Fitting a helical minibinder to an Acidianus DUF190 protein

The site on this DUF190 domain-containing protein from Acidianus poses a problem of mixed chemistry. Its strands display leucine and isoleucine side chains among serines and glutamates, and its loops add lysines. A binder has to cover the nonpolar surface without leaving polar groups cut off from both water and a partner.

Target sequence: MFSVKLLVLEDPGRLRDVFYSIEGILANICKPIRLGASYICSVSKNTLISAYLSGNLKNFQLIIEIESEDAEELTTTLDRIINELKSKGIHITLFNTSTTSL

Starting binder, 65 residues: MTKEELLDKLADEYAEELSKSHSKGHVRMFYRVVDKAKELNLPEMETAEEVREIMKIIYEYFKNN

Structure prediction before any mutation:
């Protein structure tokens, strides 16, 4: 299992707007379902995207997480997400990466 | 029954149903989505009905794909 987390680097007042745009941002990659304060999207049998608001009312973070059983799918999916976010002028950074060999 | 116990029970029931028409890979991903939903959403679920509704949404997502 391989995973990457992206942190959305936008003003706190804009994070909710970005969150509600997640379905449109991911539209070319997968069809997400909304579960409370998160979106979850199965890209394939191997790859899962989740997007969620984390923290409290004053210190929200918007996190986009990609998890995959396949390292090449992870890399491809990550690149597609980064390109979609950049095309919409949304700034991000990588901040938490984990890798687990099976 | 706790929220987590209900969620786990429903996950097993839905996974068994999915296994009749879907590959092991799809059933494994179903469990991964359930685990992610538990991690992200379980604290915000207040009632058993909310748990059932979320599990139904996840099941239908996989059943139709």
């Amino acid at each position: 299992m391989f995973s990457v987390k992206l942190l959305v680097l936008e003003d706190p007042g804009r994070l909710r707007d970005v969150f509600y745009s997640i379905e449109g941002i991911l539209a070319n990659i997968c069809k997400p379902i909304r579960l409370g304060a998160s979106y979850i999207c199965s890209v394939s049998k191997n790859t899962l995207i989740s997007a969620y608001l984390s923290g409290n009312l004053k210190n929200f973070q918007l996190i986009i997480e990609i998890e995959s059983e396949d390292a090449e799918e992870l890399t491809t999916t990550l690149d597609r997400i980064i390109n979609e976010l950049k095309s919409k002028g949304i700034h991000i950074t990588l901040f938490n990466t984990s890798t687990t060999s099976l | 029954m706790t929220k987590e116990e209900l969620l786990d029970k429903l996950a097993d029931e839905y996974a068994e149903e999915l296994s009749k028409s879907h590959s092991k890979g799809h059933v494994r991903m179903f469990y991964r989505v359930v685990d992610k939903a538990k991690e992200l959403n379980l604290p915000e679920m207040e009632t058993a009905e909310e748990v059932r509704e979320i599990m139904k949404i996840i099941y239908e997502y996989f059943k139709n794909n």

All structures and binding changes described here come from computational prediction, with nothing measured at the bench. The binder meets the site with its second and third helices. Each mutant is made from, and compared with, the parent, meaning the best design up to that point.

Is the predicted effect of Tyr61→Arg on interface affinity enhancing, neutral or detrimental?

Result: Strongly detrimental, by prediction. In the parent, Tyr61 on helix 3 lies against target Ile33 and hydrogen bonds to the backbone of target Lys31 and Ser42. The mutant cannot be placed reliably on the target, so its contacts are unknown. A flexible, charged side chain is probably a poor cover for a nonpolar isoleucine.

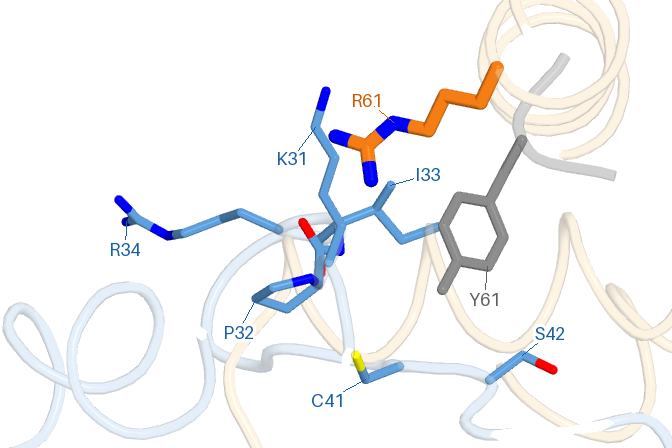
Tyr61→Arg is overlaid on the parent's pose, with the old side chain gray, the new one orange, and target residues including Lys31, Ile33 and Ser42 blue. Here and below, any dashes link polar atoms that lie close in one sampled model; some don't hold up in repeat predictions, and the text doesn't count them.

What do you predict Arg32→Met together with Val33→Pro does to target engagement?

Result: Probably much weaker engagement. Both positions lie in helix 2, where the parent's Arg32 touches target Met1 and forms a salt bridge with target Glu69, while its Val33 rests on target Ile40. No trustworthy complex emerges for the mutant. Methionine cannot keep the salt bridge, and proline tends to disrupt a helix, so either replacement or both could be responsible.

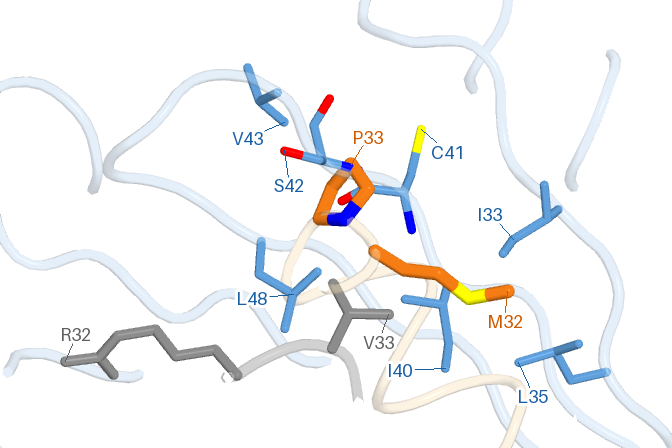
Arg32→Met and Val33→Pro are overlaid on the parent's pose, with target Ile40, Ser42 and Leu48 in view.

Would ordering the mutant with Asn41→Ala and Tyr61→Phe be expected to give a better binder than the parent?

Result: No, a worse binder is expected. On helix 2, Ala41 gives up the hydrogen bond to target Ser38 and only grazes target Leu35. The binder's Phe61 lies against target Lys31 and Ile33 but, lacking a hydroxyl, loses tyrosine's hydrogen bonds to the target backbone. Elsewhere, binder Arg32 leaves target Met1 and Glu69, while binder Asn65 gains a hydrogen bond to target Lys31. This mutant alone cannot show which replacement matters.

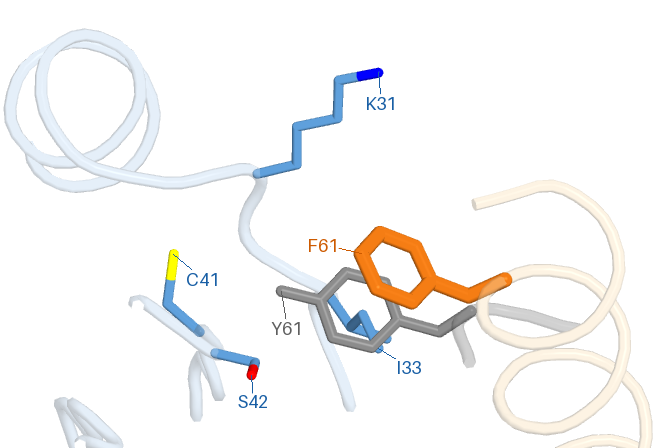
Tyr61→Phe is shown beside target Lys31, Ile33, Cys41 and Ser42.

Does the Leu40→Phe mutant show enhanced predicted affinity over the parent?

Result: No, predicted affinity is diminished. At this helix 2 position, leucine and phenylalanine both lie against target Ser38 and Tyr52. With the ring in place, however, binder Asn41 loses its hydrogen bond to target Ser38, binder Lys36 leaves target Ser50, and binder Ile57 leaves target Ile33. The extra bulk seems to disturb the surrounding fit, despite a new contact between binder Phe62 and target Ser42.

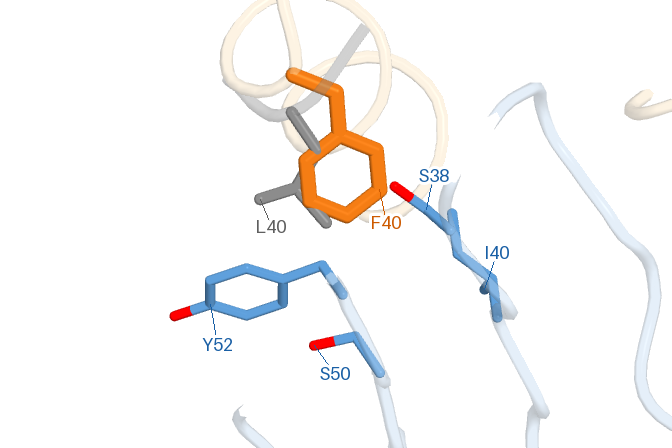
Leu40→Phe is shown with target Ser38, Ile40, Ser50 and Tyr52.

True or false: the Met29→Gly mutant is predicted to outperform the parent in binding the target?

Result: False, it is predicted to underperform by a wide margin. The parent's Met29 reaches from helix 2 across target Lys45, Asn46, Thr47 and Leu48, where a loop runs into a strand. The mutant has no dependable bound arrangement. Glycine removes the side chain and makes the backbone more flexible, so it plausibly costs both packing and helix stability.

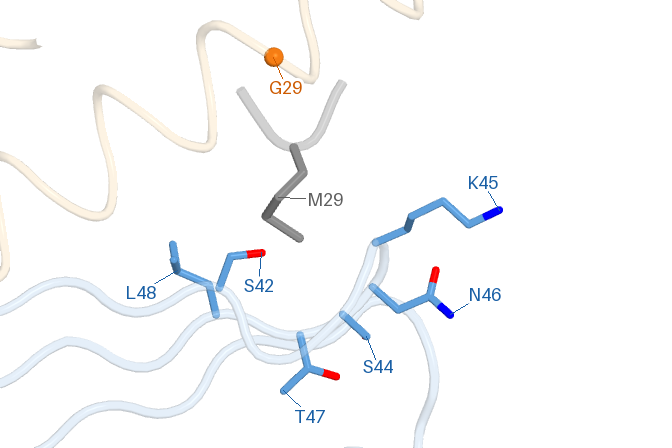
Met29→Gly is overlaid on the parent's pose near target Lys45, Asn46, Thr47 and Leu48.

How would you classify the computed effect of Asn41→Ala alone on affinity: enhancing, neutral or detrimental?

Result: Neutral, as computed, and the parent stays. Alanine loses the hydrogen bond to target Ser38 and most of the contact with target Leu35. That bond may be worth little because water can satisfy the same groups. The outcome also points to Tyr61→Phe as the likely source of the loss when the two replacements are combined.

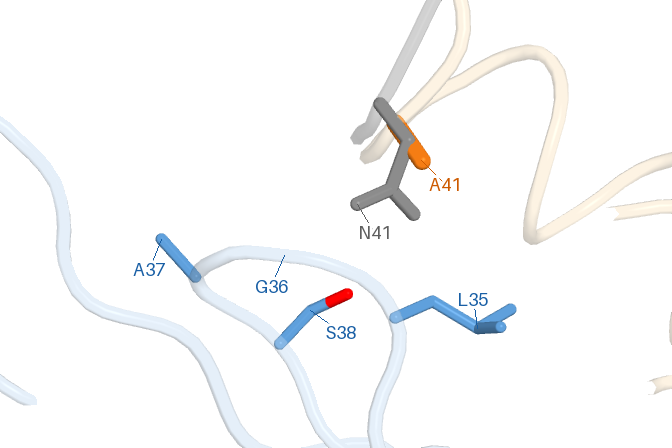
Asn41→Ala is shown beside target Leu35, Gly36, Ala37 and Ser38.

What is the predicted consequence of combining Leu40→Phe with Ile57→Phe for target engagement?

Result: Probably weaker engagement. Each ring keeps its predecessor's partners: target Ser38 and Tyr52 for binder position 40, and target Ile33 and Leu35 for position 57 on helix 3. Binder Asn41 again loses its hydrogen bond, and binder Arg32 switches its salt bridge from target Glu69 to Glu67. Leu40→Phe is unfavorable by itself, and the second ring does not rescue it.

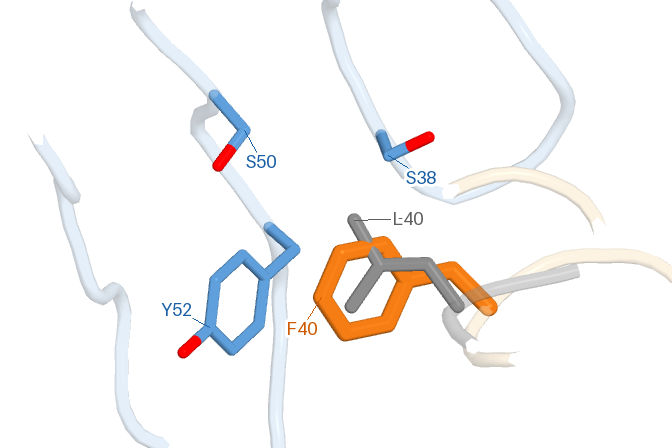
Leu40→Phe is shown with target Ser38, Ser50 and Tyr52.

Would ordering Arg32→Tyr give a better predicted binder than the parent?

Result: No, a worse one is predicted. Tyrosine keeps the contact with target Met1, adds packing against target Leu48 and Glu67, and hydrogen bonds to that glutamate. It gives up the salt bridge to target Glu69, though, and binder Ile57 slips off target Ile33. Beside these acidic residues, a positive charge appears to be worth more than a broader neutral contact.

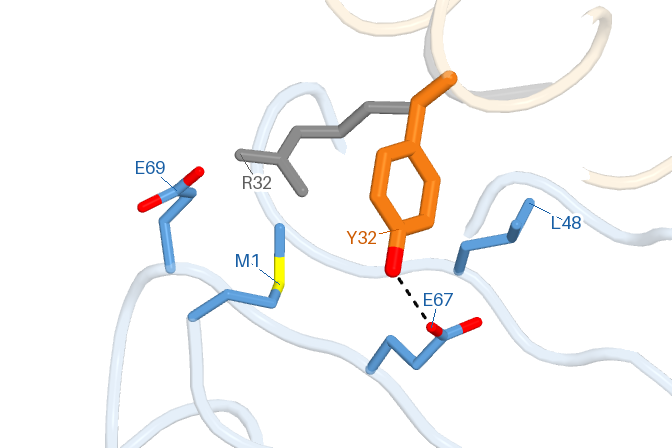
Arg32→Tyr is shown among target Met1, Leu48, Glu67 and Glu69.

Does Ile57→Phe on its own enhance modelled affinity over the parent?

Result: No, modelled affinity is diminished. Phenylalanine touches target Ile33 and Leu35 just as isoleucine does, so the local contacts do not explain the drop. The salt bridge between binder Arg32 and target Glu69 disappears, which may mean that the larger side chain shifts how the whole binder sits.

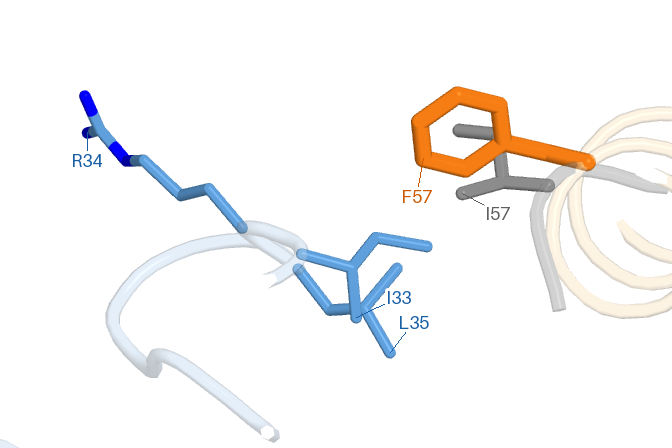
Ile57→Phe is shown beside target Ile33, Arg34 and Leu35.

True or false: a mutant carrying Lys36→Ser and Asn41→Glu is expected to bind better than the parent?

Result: False, it is expected to fall far short. The parent's Lys36, on helix 2, lays its hydrocarbon stem across target Ile40, Leu48 and Ser50 and pairs its charged tip with target Glu65 and Glu67. Serine has no charge and scarcely reaches the nonpolar residues. The binder's Glu41 makes no lasting contact in place of asparagine's with target Leu35 and Ser38. Since position 41 tolerates alanine, losing lysine is the likelier cause, although the added negative charge may contribute.

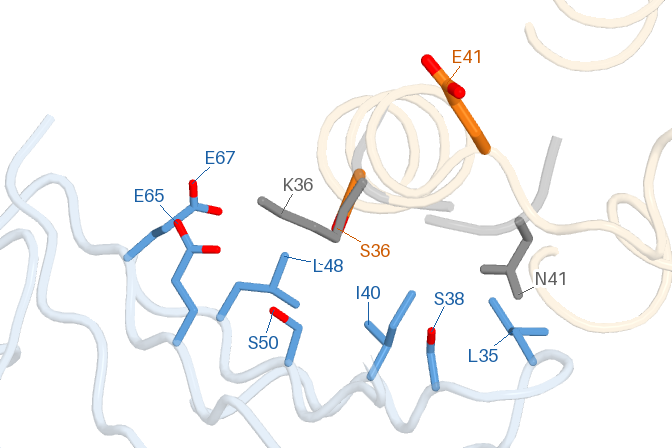
Lys36→Ser and Asn41→Glu are shown with target Leu35, Ser38, Ile40, Leu48, Glu65 and Glu67.

Is Ser23→Asn enhancing, neutral or detrimental for predicted interface affinity?

Result: Neutral in the prediction, so it is not carried forward. Binder Ser23 sits in a loop and only brushes target Lys45, and asparagine finds no consistent partner. Exchanging polar residues at the rim apparently changes little.

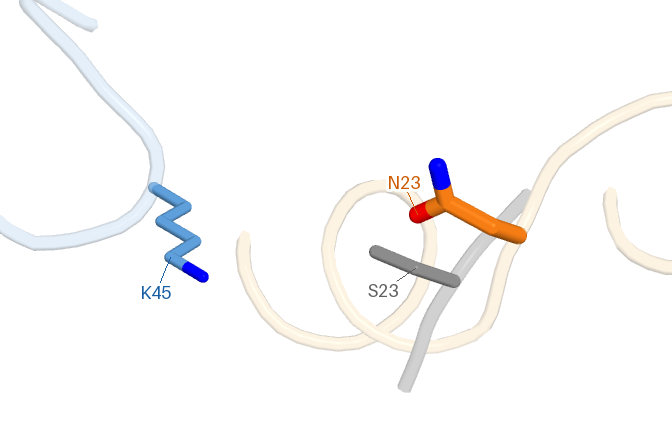
Ser23→Asn is shown near target Lys45.

What do you predict for target engagement when Asn41→Ala is paired with Tyr61→Val?

Result: Probably stronger engagement, and this mutant becomes the parent. Binder Ala41 rests on target Leu35 and binder Val61 on target Ile33, with the old hydrogen bonds at both positions gone. Binder Ile57 and Ile58 also lose packing, so the contacts offer no simple explanation. Because Asn41→Ala alone is neutral, valine is the likely contributor, at least alongside alanine. A compact nonpolar side chain may let helix 3 settle more comfortably.

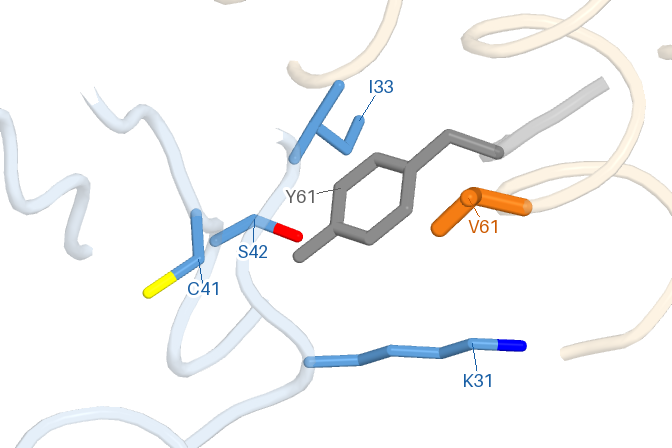
Tyr61→Val is shown beside target Lys31, Ile33, Cys41 and Ser42.

Would ordering Ile54→Ala be expected to give a better binder than this new parent?

Result: Yes, a better binder is expected, and Ala54 joins Ala41 and Val61 in the parent. Ile54 on helix 3 presses against target Leu35, whereas alanine hardly reaches it. The isoleucine may crowd that spot, or alanine's strong preference for helices may steady the binder. The contacts do not settle the matter.

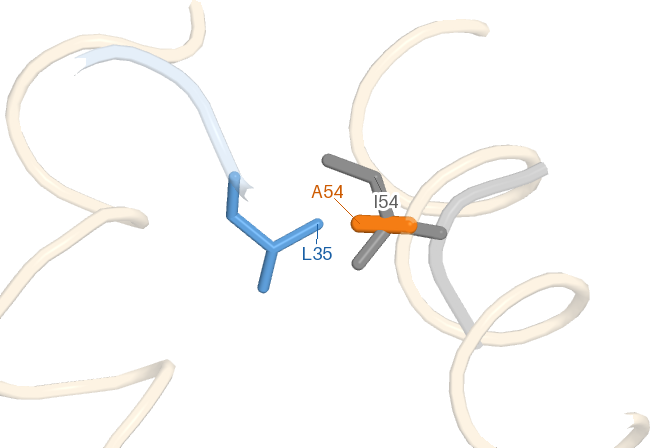
Ile54→Ala is shown next to target Leu35.

Does the Val61→Phe mutant show enhanced computed affinity over the parent?

Result: No, computed affinity is diminished. In this parent valine touches target Lys31 and Ile33, and so does phenylalanine. Binder Ile57 regains target Leu35, but binder Ser23 loses a hydrogen bond that the parent makes to target Lys45, and binder Met29 withdraws from target Ser42 and Asn46. The ring may unseat distant contacts while offering none of tyrosine's hydrogen bonding in return.

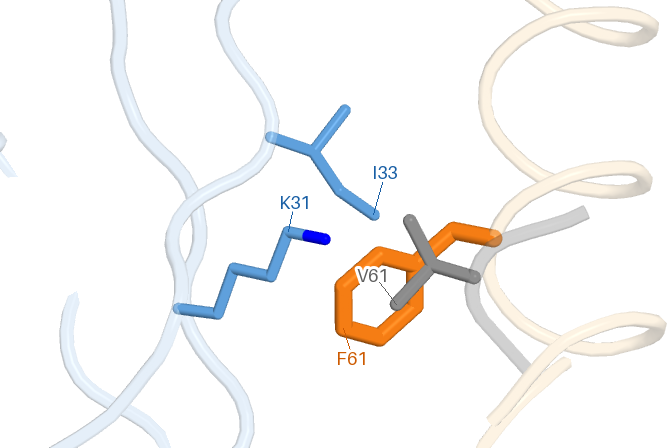
Val61→Phe is shown with target Lys31 and Ile33.

True or false: the Ile58→Tyr mutant would outperform the parent in predicted binding?

Result: False, its predicted binding is far weaker. The parent's Ile58, on helix 3, lies against target Ile33, and tyrosine extends that contact to target Leu35. Binder Leu40 gains contact with target Ile40, while binder Ser23 loses its hydrogen bond to target Lys45. These shifts hardly account for so large a drop, but a bulky ring with a polar tip may fit this nonpolar patch poorly.

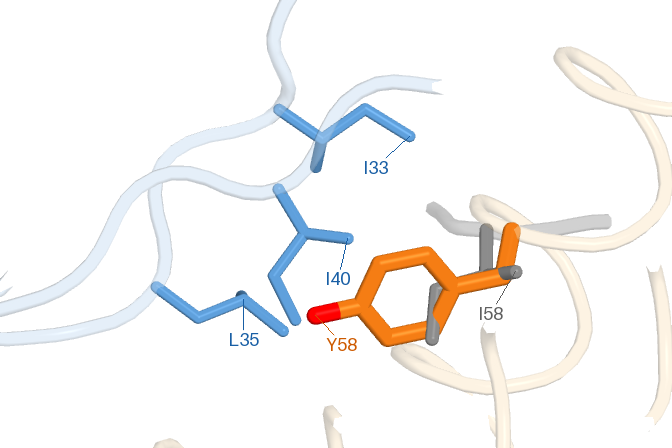
Ile58→Tyr is shown among target Ile33, Leu35 and Ile40.

Taken together, are Val33→Lys and Leu40→Tyr enhancing, neutral or detrimental for predicted affinity?

Result: Strongly detrimental, by prediction. The parent's Val33 covers target Ile40, and its Leu40 meets target Ser38 and Tyr52. The mutant's placement is too uncertain to read contacts from. Lysine would bring charge onto a nonpolar surface, and tyrosine may share phenylalanine's problem of bulk at position 40, but their effects cannot be separated here.

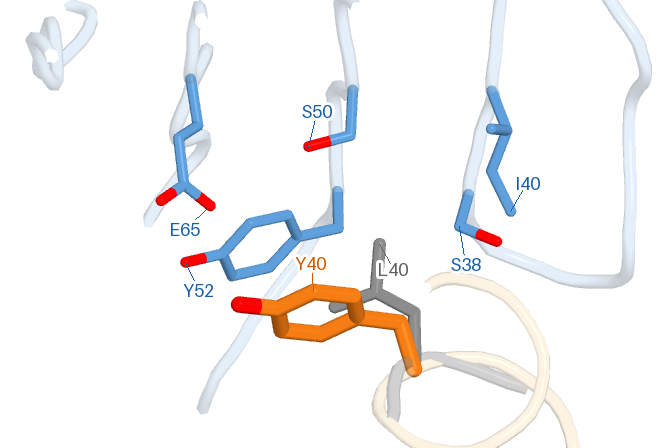
Leu40→Tyr is overlaid on the parent's pose near target Ser38, Ile40, Ser50, Tyr52 and Glu65.

The best design in the series carries Asn41→Ala, Ile54→Ala and Tyr61→Val. It is predicted to bind far better than the starting binder, and its interface is modelled with confidence.

Final sequence: MTKEELLDKLADEYAEELSKSHSKGHVRMFYRVVDKAKELALPEMETAEEVREAMKIIYEVFKNN

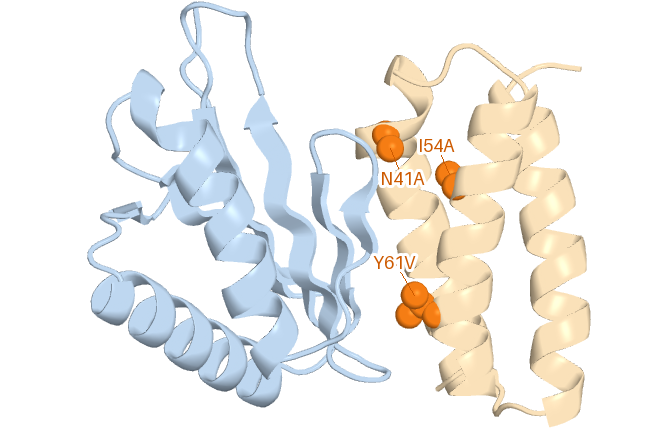
The final complex is shown with the target pale blue, the binder pale orange, and side chains that differ from the start as orange spheres.

The predictions favor a binder whose helix 2 matches the target's mixed chemistry. Met29 supplies a long nonpolar side chain against target Ser42 and the stretch from Lys45 to Leu48. Binder Val33 covers target Ile40, and binder Leu40 fits beside target Ser38 and Tyr52. Positive charges face the acidic residues, with binder Lys36 pairing with target Glu65 and Glu67, and binder Arg28 and Arg32 with target Glu69. The case for Val33 and Lys36 rests on their contacts and on double mutants. Binder Glu39 lies near the like charge of target Glu65, a possible liability that remains untested.

Around target Ile33 and Leu35, the predictions favor modest nonpolar side chains on the binder: valine at 61, isoleucine at 57 and 58, and alanine at 54, with alanine also acceptable at 41. They argue against aromatic rings at 40, 57 and 58, phenylalanine or arginine at 61, and glycine at 29. They likewise disfavor designs that put proline or lysine at 33, or that give up the positive charge at 32 or 36.